# Editing a nanobody against VraC

The target is the Staphylococcus protein VraC, or possibly one domain of it.

Target sequence: MQYSSTDGTENKVVRFQSSCVASYKKLFDITQYDNDEVPPLYCAKLWGQFELFQQFRHSTITLSKTNIEQIAKLKVNEDYIAQMTMLSCKIIKQYKRYQFLLEIYKNNSKCISINQTFIKKVENDTNN

The binder is a 118-residue nanobody, numbered sequentially along its chain.

Starting design: QVKLEESGGGLVQAGGSLRLSCAASGSTSIIDYMGWFRQAPGKEREFVADIDLDDGSIYYADSVKGRFTIYRDNYKNTVYLQMNSLKPEDTAVYYCNALSLHYFANYWGQGTQVTVSS

This is the structural model for those sequences.
């Protein structure tokens, strides 16, 4: 499955390492999940792995909204398919609004969906 | 919260060198990336370089590649930008930036002026 990283959908095989997830839980004092269970917000770290997101990491954008829907638990040390899609890019007056959707699948069944909206003020947006 | 303090800016002749420092304090364990942006008068703030604090990978803007080096202190939440072979075009306010993916939050320093005279 191949897609353009600038206007399409990007898929990756991802694995939530138990040591990394455990460190994250300790850092944020997260105690409500089983030892082998990945907290939903941990999935935010996956954004850094996607080429579709890299161009926005290096620009001055602001997160304005996050919506999370979890359908199934995520387990450490298992392989999942993570799919990132840029849903929209619109200009609204002096702002560009971007919407990204991150979905995590196991065996073609959706486990979690995270929709995030970013905005950038368009004043001199010719260089980035 | 996260606070960033830059230092090391100043006036330097073309061809010279400067080293910028950025010290992070507060809730620094939430930071996933640290790096630098710059803003010249009348222009948009632009990316310069950053480090992924988890795996150490580094990315440079094309305009500074080969001249600037970003690196971190192994024991402190401090990143440095070594700027060599400076050009008048590098004149800008340099801002330290930290990004937390947990909160999708950017933290910014106050900026430090770098001026490169010809």
């Amino acid at each position: 499955m191949q897609y353009s990283s600038t206007d399409g959908t990007e898929n990756k095989v991802v694995r939530f390492q138990s040591s990394c997830v455990a460190s994250y839980k300790k850092l944020f004092d997260i105690t409500q999940y089983d030892n082998d269970e990945v907290p939903p917000l941990y999935c935010a770290k996956l954004w850094g792995q996607f080429e579709l997101f890299q161009q926005f990491r290096h620009s001055t954008i602001t997160l304005s909204k996050t919506n999370i829907e979890q359908i199934a638990k995520l387990k450490v040390n298992e392989d999942y398919i993570a799919q990132m899609t840029m849903l929209s890019c619109k200009i609204i007056k002096q702002y560009k609004r971007y919407q990204f959707l991150l979905e995590i699948y196991k065996n073609n069944s959706k486990c979690i969906s995270i929709n995030q909206t970013f905005i950038k003020k368009v004043e001199n947006d010719t260089n980035n | 919260q996260v606070k960033l303090e830059e230092s090391g800016g100043g006036l330097v002749q073309a061809g010279g060198s400067l080293r910028l420092s950025c010290a992070a304090s507060g809730s620094t364990s939430i930071i996933d990336y640290m790096g630098w942006f710059r803003q010249a008068p009348g222009k948009e703030r632009e990316f310069v370089a950053d480090i992924d604090l988890d795996d150490g990978s580094i990315y440079y803007a094309d305009s500074v590649k080969g001249r600037f080096t970003i690196y971190r202190d192994n024991y402190k939440n401090t990143v440095y930008l070594q700027m060599n072979s400076l050009k008048p075009e590098d004149t800008a306010v340099y801002y330290c930036n930290a990004l937390s993916l947990h909160y999708f939050a950017n933290y910014w320093g106050q900026g430090t002026q770098v001026t490169v005279s010809s």

The target's site is mostly helical and includes Tyr24, Phe28, Lys45, Trp47, Phe53, Arg57 and His58, with strands contributing Leu63, Gln116 and Phe118. All structures and outcomes here are computed predictions, and real binding may differ.

Every edit is in the binder. Each mutant is made from, and compared with, the best design so far, called the working design.

## Ile30 to Pro, Leu99 to Glu

Problem: Ile30 in CDR1 rests on target Phe28, and Leu99 in CDR3 on target Arg57. Are Pro30 and Glu99 bad news for binding?

Solution: Yes, predicted binding suffers, and both edits are dropped. No reliable pose emerges. Proline may distort the loop, or glutamate may suit a packing role poorly.

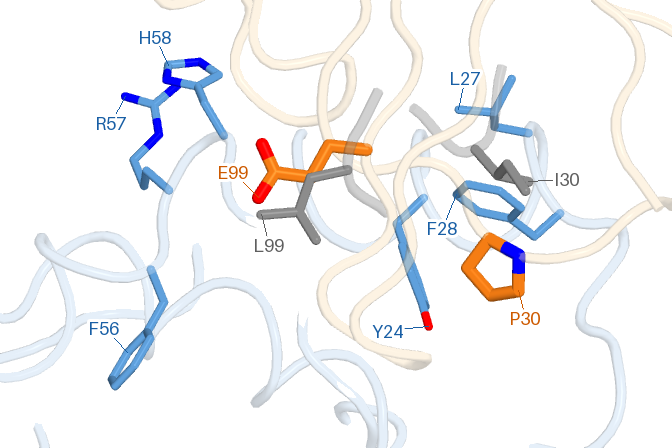
Leu99 to Glu and Ile30 to Pro near target Phe28 and Arg57, with old side chains gray, new ones orange and target residues blue. Each close-up shows one of several predicted models, with close polar atoms joined by dashes; a bond that most other predictions lack is treated as absent in the text.

## Tyr59 to Phe, Tyr103 to Arg, Phe104 to Gly

Problem: Tyr59 in CDR2 touches target His58. In CDR3, Tyr103 touches target Phe28, while Phe104 sits among target Ala44, Trp47, Phe53, Leu63, Gln116 and Phe118. Are Phe59, Arg103 and Gly104 a good idea or a bad one?

Solution: A bad one: predicted binding drops, and the edits are discarded. The model cannot place this mutant confidently. Glycine plausibly empties a largely hydrophobic pocket, though the other edits may contribute.

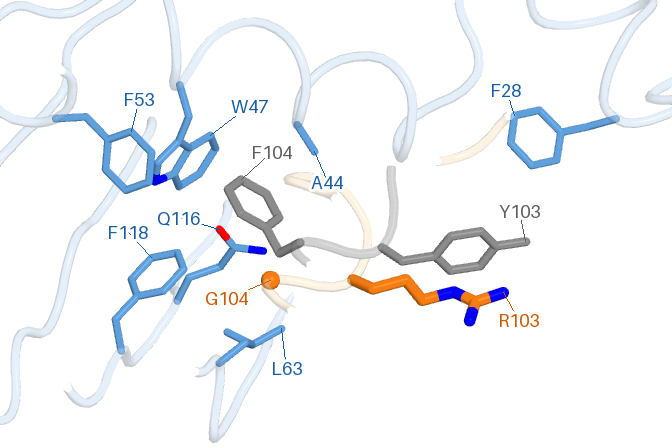
Phe104 to Gly and Tyr103 to Arg, with target Phe28, Trp47, Phe53 and Phe118.

## Leu99 to Arg, Asn106 to Ser

Problem: Leu99 lies against target Arg57, and Asn106 in CDR3 grazes target Ile61. Should you expect Arg99 and Ser106 to boost binding?

Solution: No, expect a decline, so neither stays. The pose becomes uncertain. Repulsion between Arg99 and target Arg57 is possible, but neither edit is tested alone.

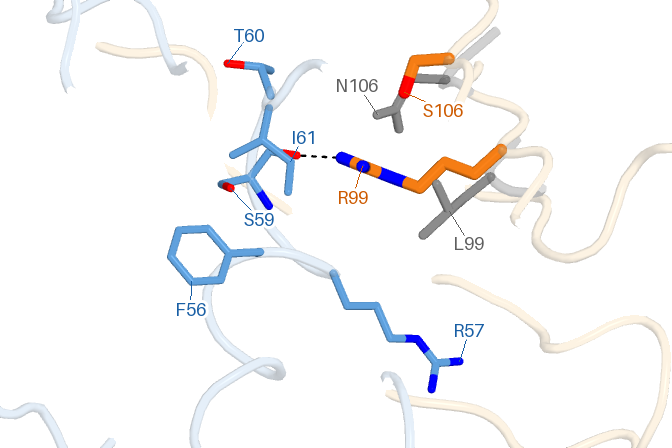
Leu99 to Arg and Asn106 to Ser, near target Arg57 and Ile61.

## Ile30 to Trp

Problem: Ile30 leans on target Phe28. Is tryptophan here bad news for binding?

Solution: Yes, binding is predicted to weaken, so isoleucine stays. No dependable pose is found. The large ring may fit poorly where a compact, branched side chain sat.

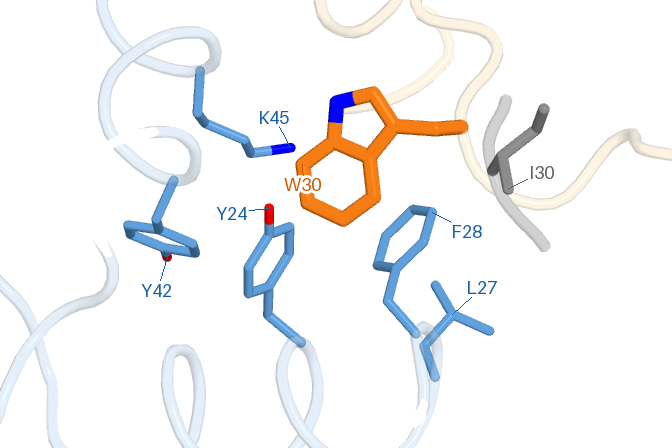
Ile30 to Trp, near target Tyr24, Leu27 and Phe28.

## Phe104 to Trp

Problem: Phe104 occupies the pocket around target Trp47, Phe53 and Phe118. Is tryptophan a good idea or a bad one?

Solution: Neither, really. Predicted binding holds steady, and Phe104 stays. Trp104 still meets target Trp47, Phe53, Leu63 and Phe118 but loses Ala44 and Gln116, perhaps offsetting any benefit of a bigger ring.

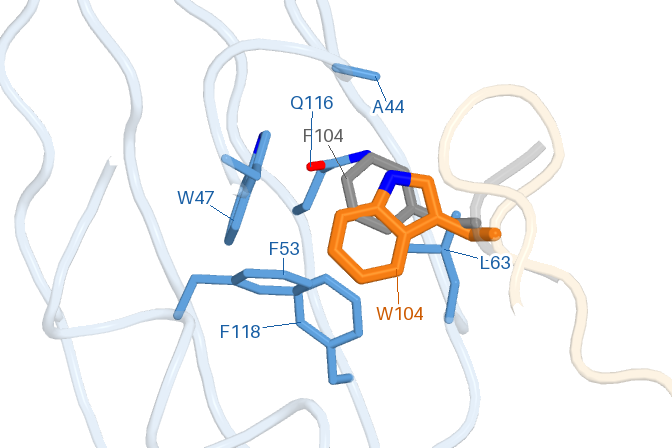
Phe104 to Trp, among target Trp47, Phe53, Leu63 and Phe118.

## Asp32 to Trp, Tyr33 to Lys

Problem: In CDR1, Asp32 forms a salt bridge with target Lys45, and Tyr33 lies against target Arg57. Should you expect Trp32 and Lys33 to boost binding?

Solution: No, a decline is predicted, and both are rejected. The model settles on no clear pose. Losing an acid and adding a base probably suits this positively charged surface poorly.

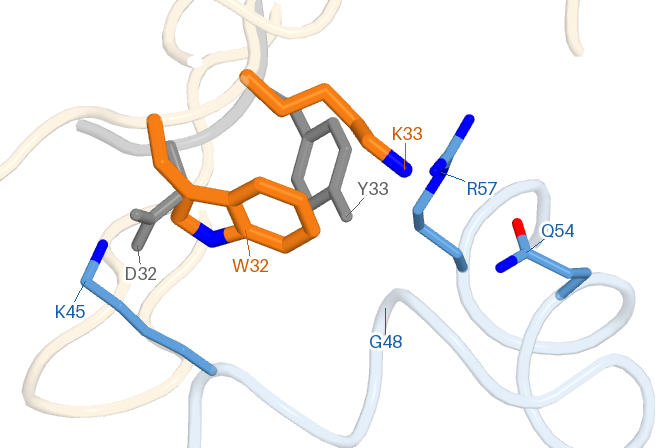
Tyr33 to Lys and Asp32 to Trp, laid onto the earlier design's pose, with target Lys45 and Arg57.

## Asp52 to Asn, Asp55 to Thr, Ser100 to Val

Problem: Asp52 and Asp55 in CDR2 and Ser100 in CDR3 make no lasting contact with the target. Are Asn52, Thr55 and Val100 bad news for binding?

Solution: No, good news: predicted binding rises, and this becomes the working design. The new residues make no lasting contact either. Binder Tyr33 gains a hydrogen bond to the backbone of target Gly48, while binder Ser29 slackens against target Leu27. The effect may be indirect, through loop shape or charge, and no single edit can be credited.

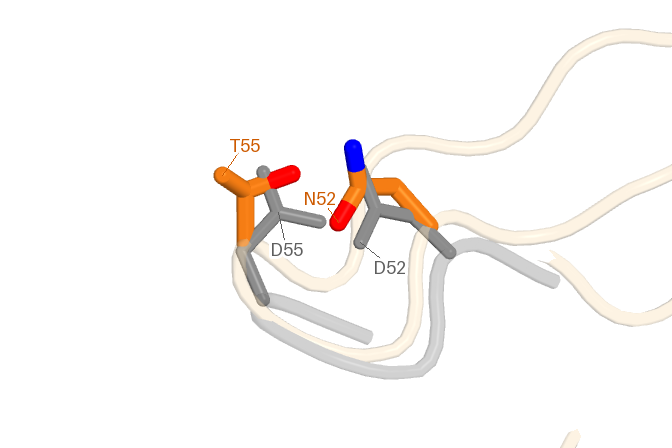
Asp52 to Asn and Asp55 to Thr, with no target residue close enough to draw.

## Asp32 to Leu

Problem: Asp32 pairs with target Lys45. Is leucine a good idea or a bad one?

Solution: A bad one: predicted binding falls sharply, so Asp32 stays. No trustworthy pose remains. Leucine is similar in size but uncharged, which suggests that the salt bridge matters greatly.

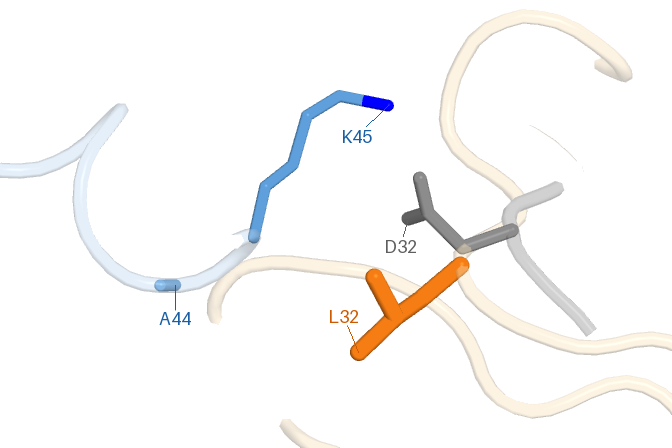
Asp32 to Leu, beside target Ala44 and Lys45.

## Ser29 to Asp

Problem: Ser29 in CDR1 only brushes target Leu27. Should you expect aspartate to boost binding?

Solution: No, expect about the same binding, so Ser29 stays. Asp29 settles against target Leu27, and binder Tyr33 against target Gly48. Leucine offers the acid no charged partner, which may explain the lack of gain.

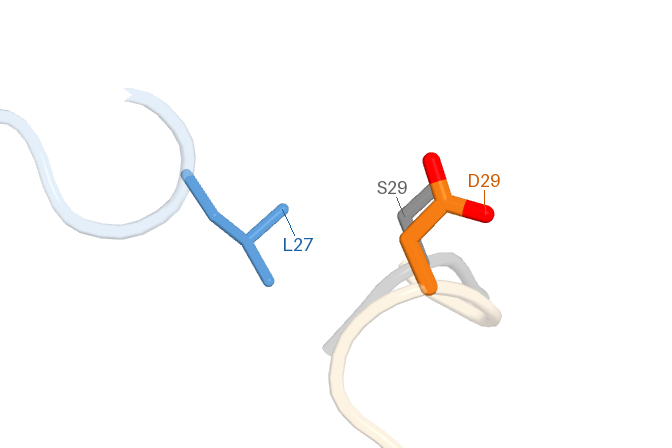
Ser29 to Asp, beside target Leu27.

## Asp32 to Glu, Asp50 to Gly, Asp54 to Asn

Problem: Asp32 and CDR2's Asp54 form salt bridges with target Lys45, and CDR2's Asp50 forms one with target Arg57. Are Glu32, Gly50 and Asn54 bad news for binding?

Solution: Yes, predicted binding suffers badly, and all are dropped. The pose is unresolved. Removing two acids and lengthening another probably disrupts the charge pairing, though the blame cannot be divided.

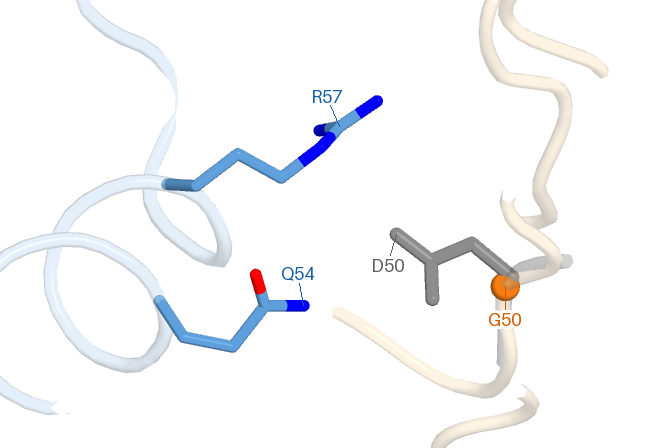
Asp50 to Gly, laid onto the earlier design's pose, with target Gln54 and Arg57.

## Tyr33 to Phe, His102 to Phe

Problem: Tyr33 hydrogen-bonds to the backbone of target Gly48. His102 in CDR3 hydrogen-bonds to target Tyr24 and nestles against it, Phe28 and Leu41. Is phenylalanine at both positions a good idea or a bad one?

Solution: A good one: predicted affinity rises, and both edits join the working design. Phe33 lies against target Gly48 and Arg57, Phe102 meets target Tyr24, Phe28, Tyr42 and Lys45, and binder Leu101 reaches target Trp47. Better nonpolar packing seems to outweigh the lost hydrogen bonds.

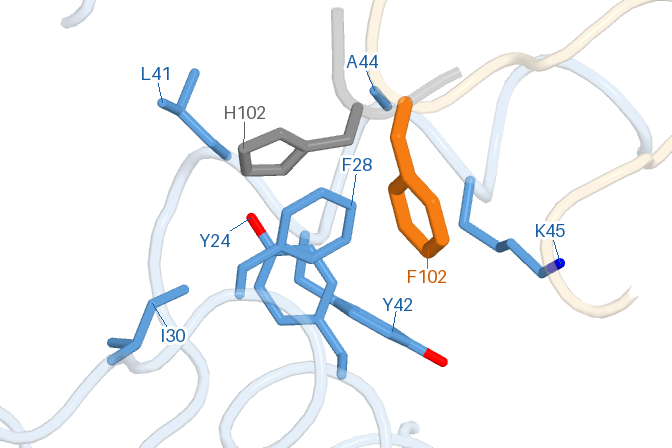
His102 to Phe, among target Tyr24, Phe28, Tyr42 and Lys45.

## Asp50 to Tyr

Problem: Asp50 forms a salt bridge with target Arg57. Should you expect tyrosine to boost binding?

Solution: No, expect a decline, so Asp50 stays. Tyr50 touches target Arg57, but the salt bridge is gone and binder Phe33 loses its contact with that arginine. A ring here appears to be a poor substitute for the charge.

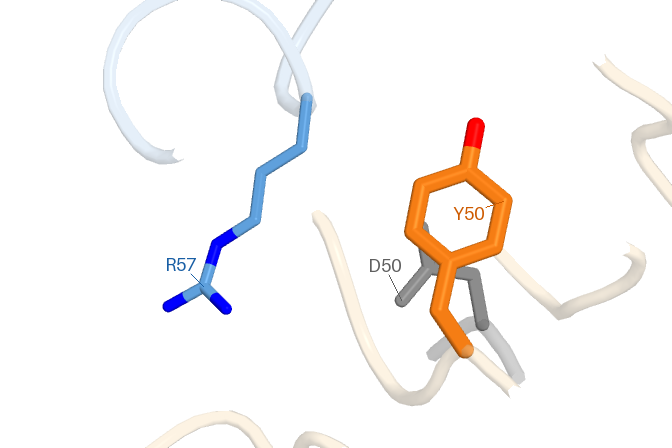
Asp50 to Tyr, beside target Arg57.

## Leu99 to Tyr

Problem: Leu99 now touches target Phe53 and Arg57. Is tyrosine bad news for binding?

Solution: No, predicted binding improves, and Tyr99 enters the working design. It keeps both partners, and its ring may cover them better. Elsewhere, binder Asp50 gains a hydrogen bond to target His58, framework Phe37 meets target Thr60, and binder Leu101 trades target Phe53 for Gly48.

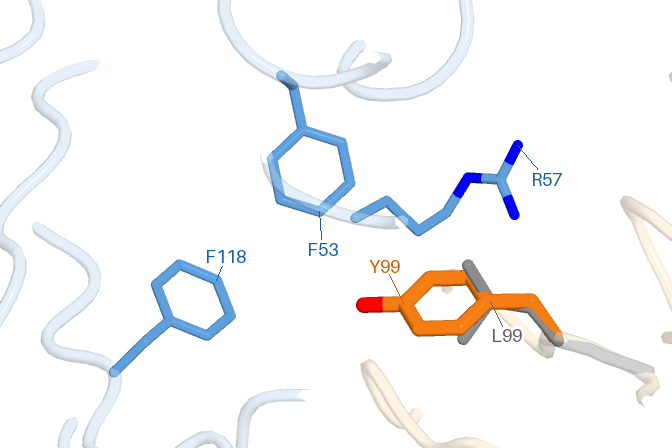
Leu99 to Tyr, with target Phe53, Arg57 and Phe118.

## Phe33 to Tyr

Problem: Phe33 rests on target Gly48 and Arg57. Is restoring tyrosine a good idea or a bad one?

Solution: Neither: predicted binding barely moves, and Phe33 stays. Tyr33 hydrogen-bonds to target Gln54 and the Gly48 backbone, and lies against Gln54 and Arg57. Those bonds may only repay the cost of taking the hydroxyl out of water. This hints that Phe102 supplied the earlier paired gain.

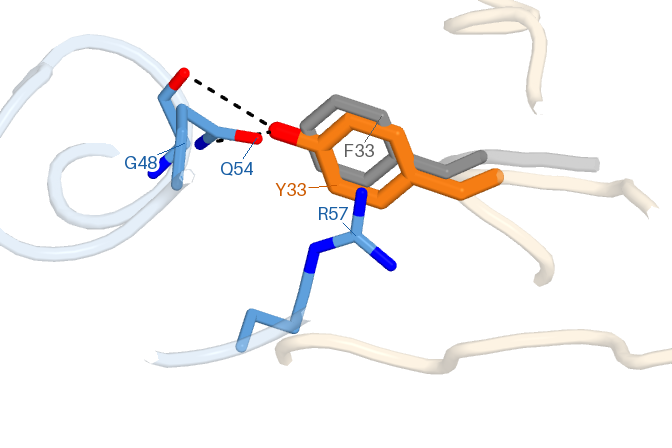
Phe33 to Tyr, with target Gly48, Gln54 and Arg57.

## Phe102 to Trp

Problem: Phe102 sits among target Tyr24, Phe28, Tyr42 and Lys45. Should you expect tryptophan to boost binding?

Solution: No, expect little change, so Phe102 stays. Trp102 has the same partners, suggesting that phenylalanine already covers the useful surface.

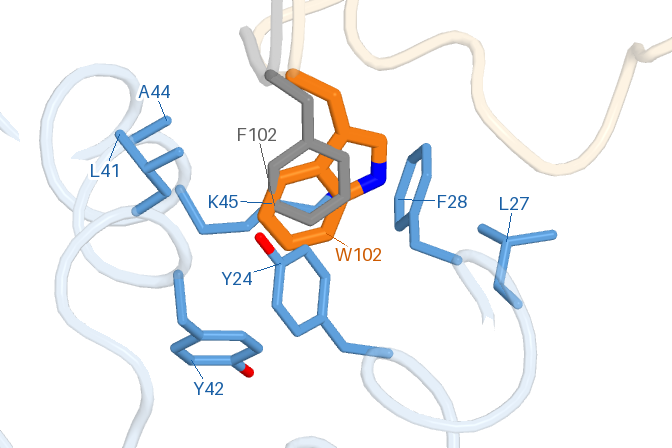
Phe102 to Trp, among target Tyr24, Phe28, Tyr42 and Lys45.

## Phe104 to Trp in the current working design

Problem: Phe104 still touches target Ala44, Trp47, Phe53, Leu63, Gln116 and Phe118. Is tryptophan bad news for binding?

Solution: No, predicted binding rises, and the edit is kept. This time Trp104 retains all those partners. Binder Asn52 gains a hydrogen bond to the backbone of target Gly48, which binder Leu101 no longer touches. The edits adopted since the earlier attempt may let the larger ring seat more fully.

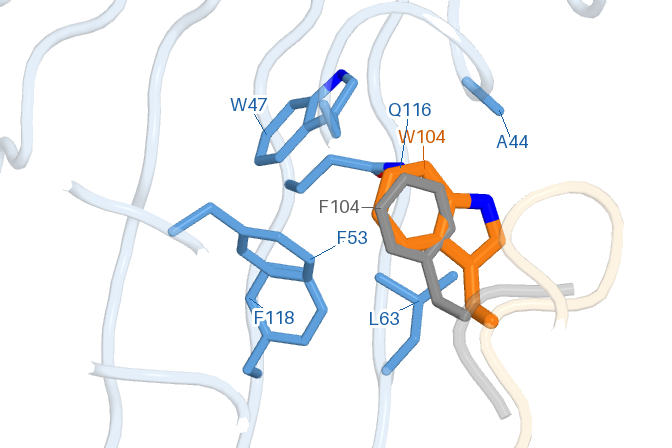
Phe104 to Trp, among target Ala44, Trp47, Phe53, Leu63, Gln116 and Phe118.

## What VraC wants from a binder

The best design carries Phe33, Asn52, Thr55, Tyr99, Val100, Phe102 and Trp104. It is predicted to bind far better than the starting design, with a confidently modelled interface.

Final design: QVKLEESGGGLVQAGGSLRLSCAASGSTSIIDFMGWFRQAPGKEREFVADINLDTGSIYYADSVKGRFTIYRDNYKNTVYLQMNSLKPEDTAVYYCNAYVLFYWANYWGQGTQVTVSS

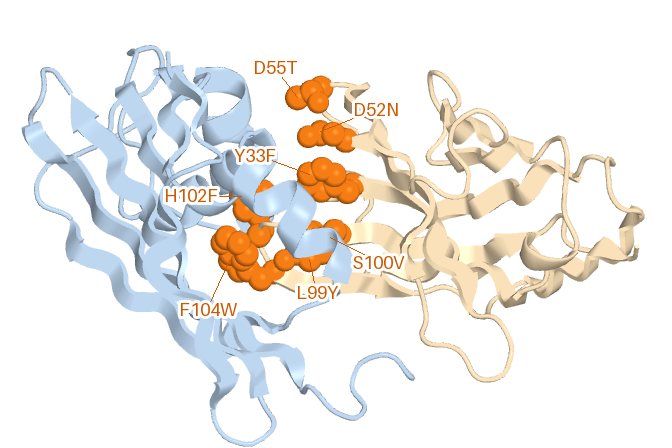
The final complex, with the target pale blue, the binder pale orange and side chains that differ from the start as orange spheres.

The predictions favor aromatic side chains in CDR3: Tyr99 against target Phe53 and Arg57, Phe or Trp at 102 beside target Tyr24 and Phe28, and a ring at 104 in the pocket around target Trp47 and Phe118. Whether Trp beats Phe there depends on the rest of the binder. In CDR1, position 33 accepts Phe or Tyr.

They also favor acids facing the target's basic residues: Asp32 at Lys45 and Asp50 at Arg57. Binder Asp54 also pairs with target Lys45, and framework Phe37, Phe47 and Trp108 cover target His58 and Thr60, though none of these is tested alone.

The clearest things to avoid, by these predictions, are replacing Asp32 or Asp50 with an uncharged, greasy side chain and putting tryptophan at 30. Charges at 99, lysine at 33 and glycine at 104 also look unfavorable, but appear only alongside other edits.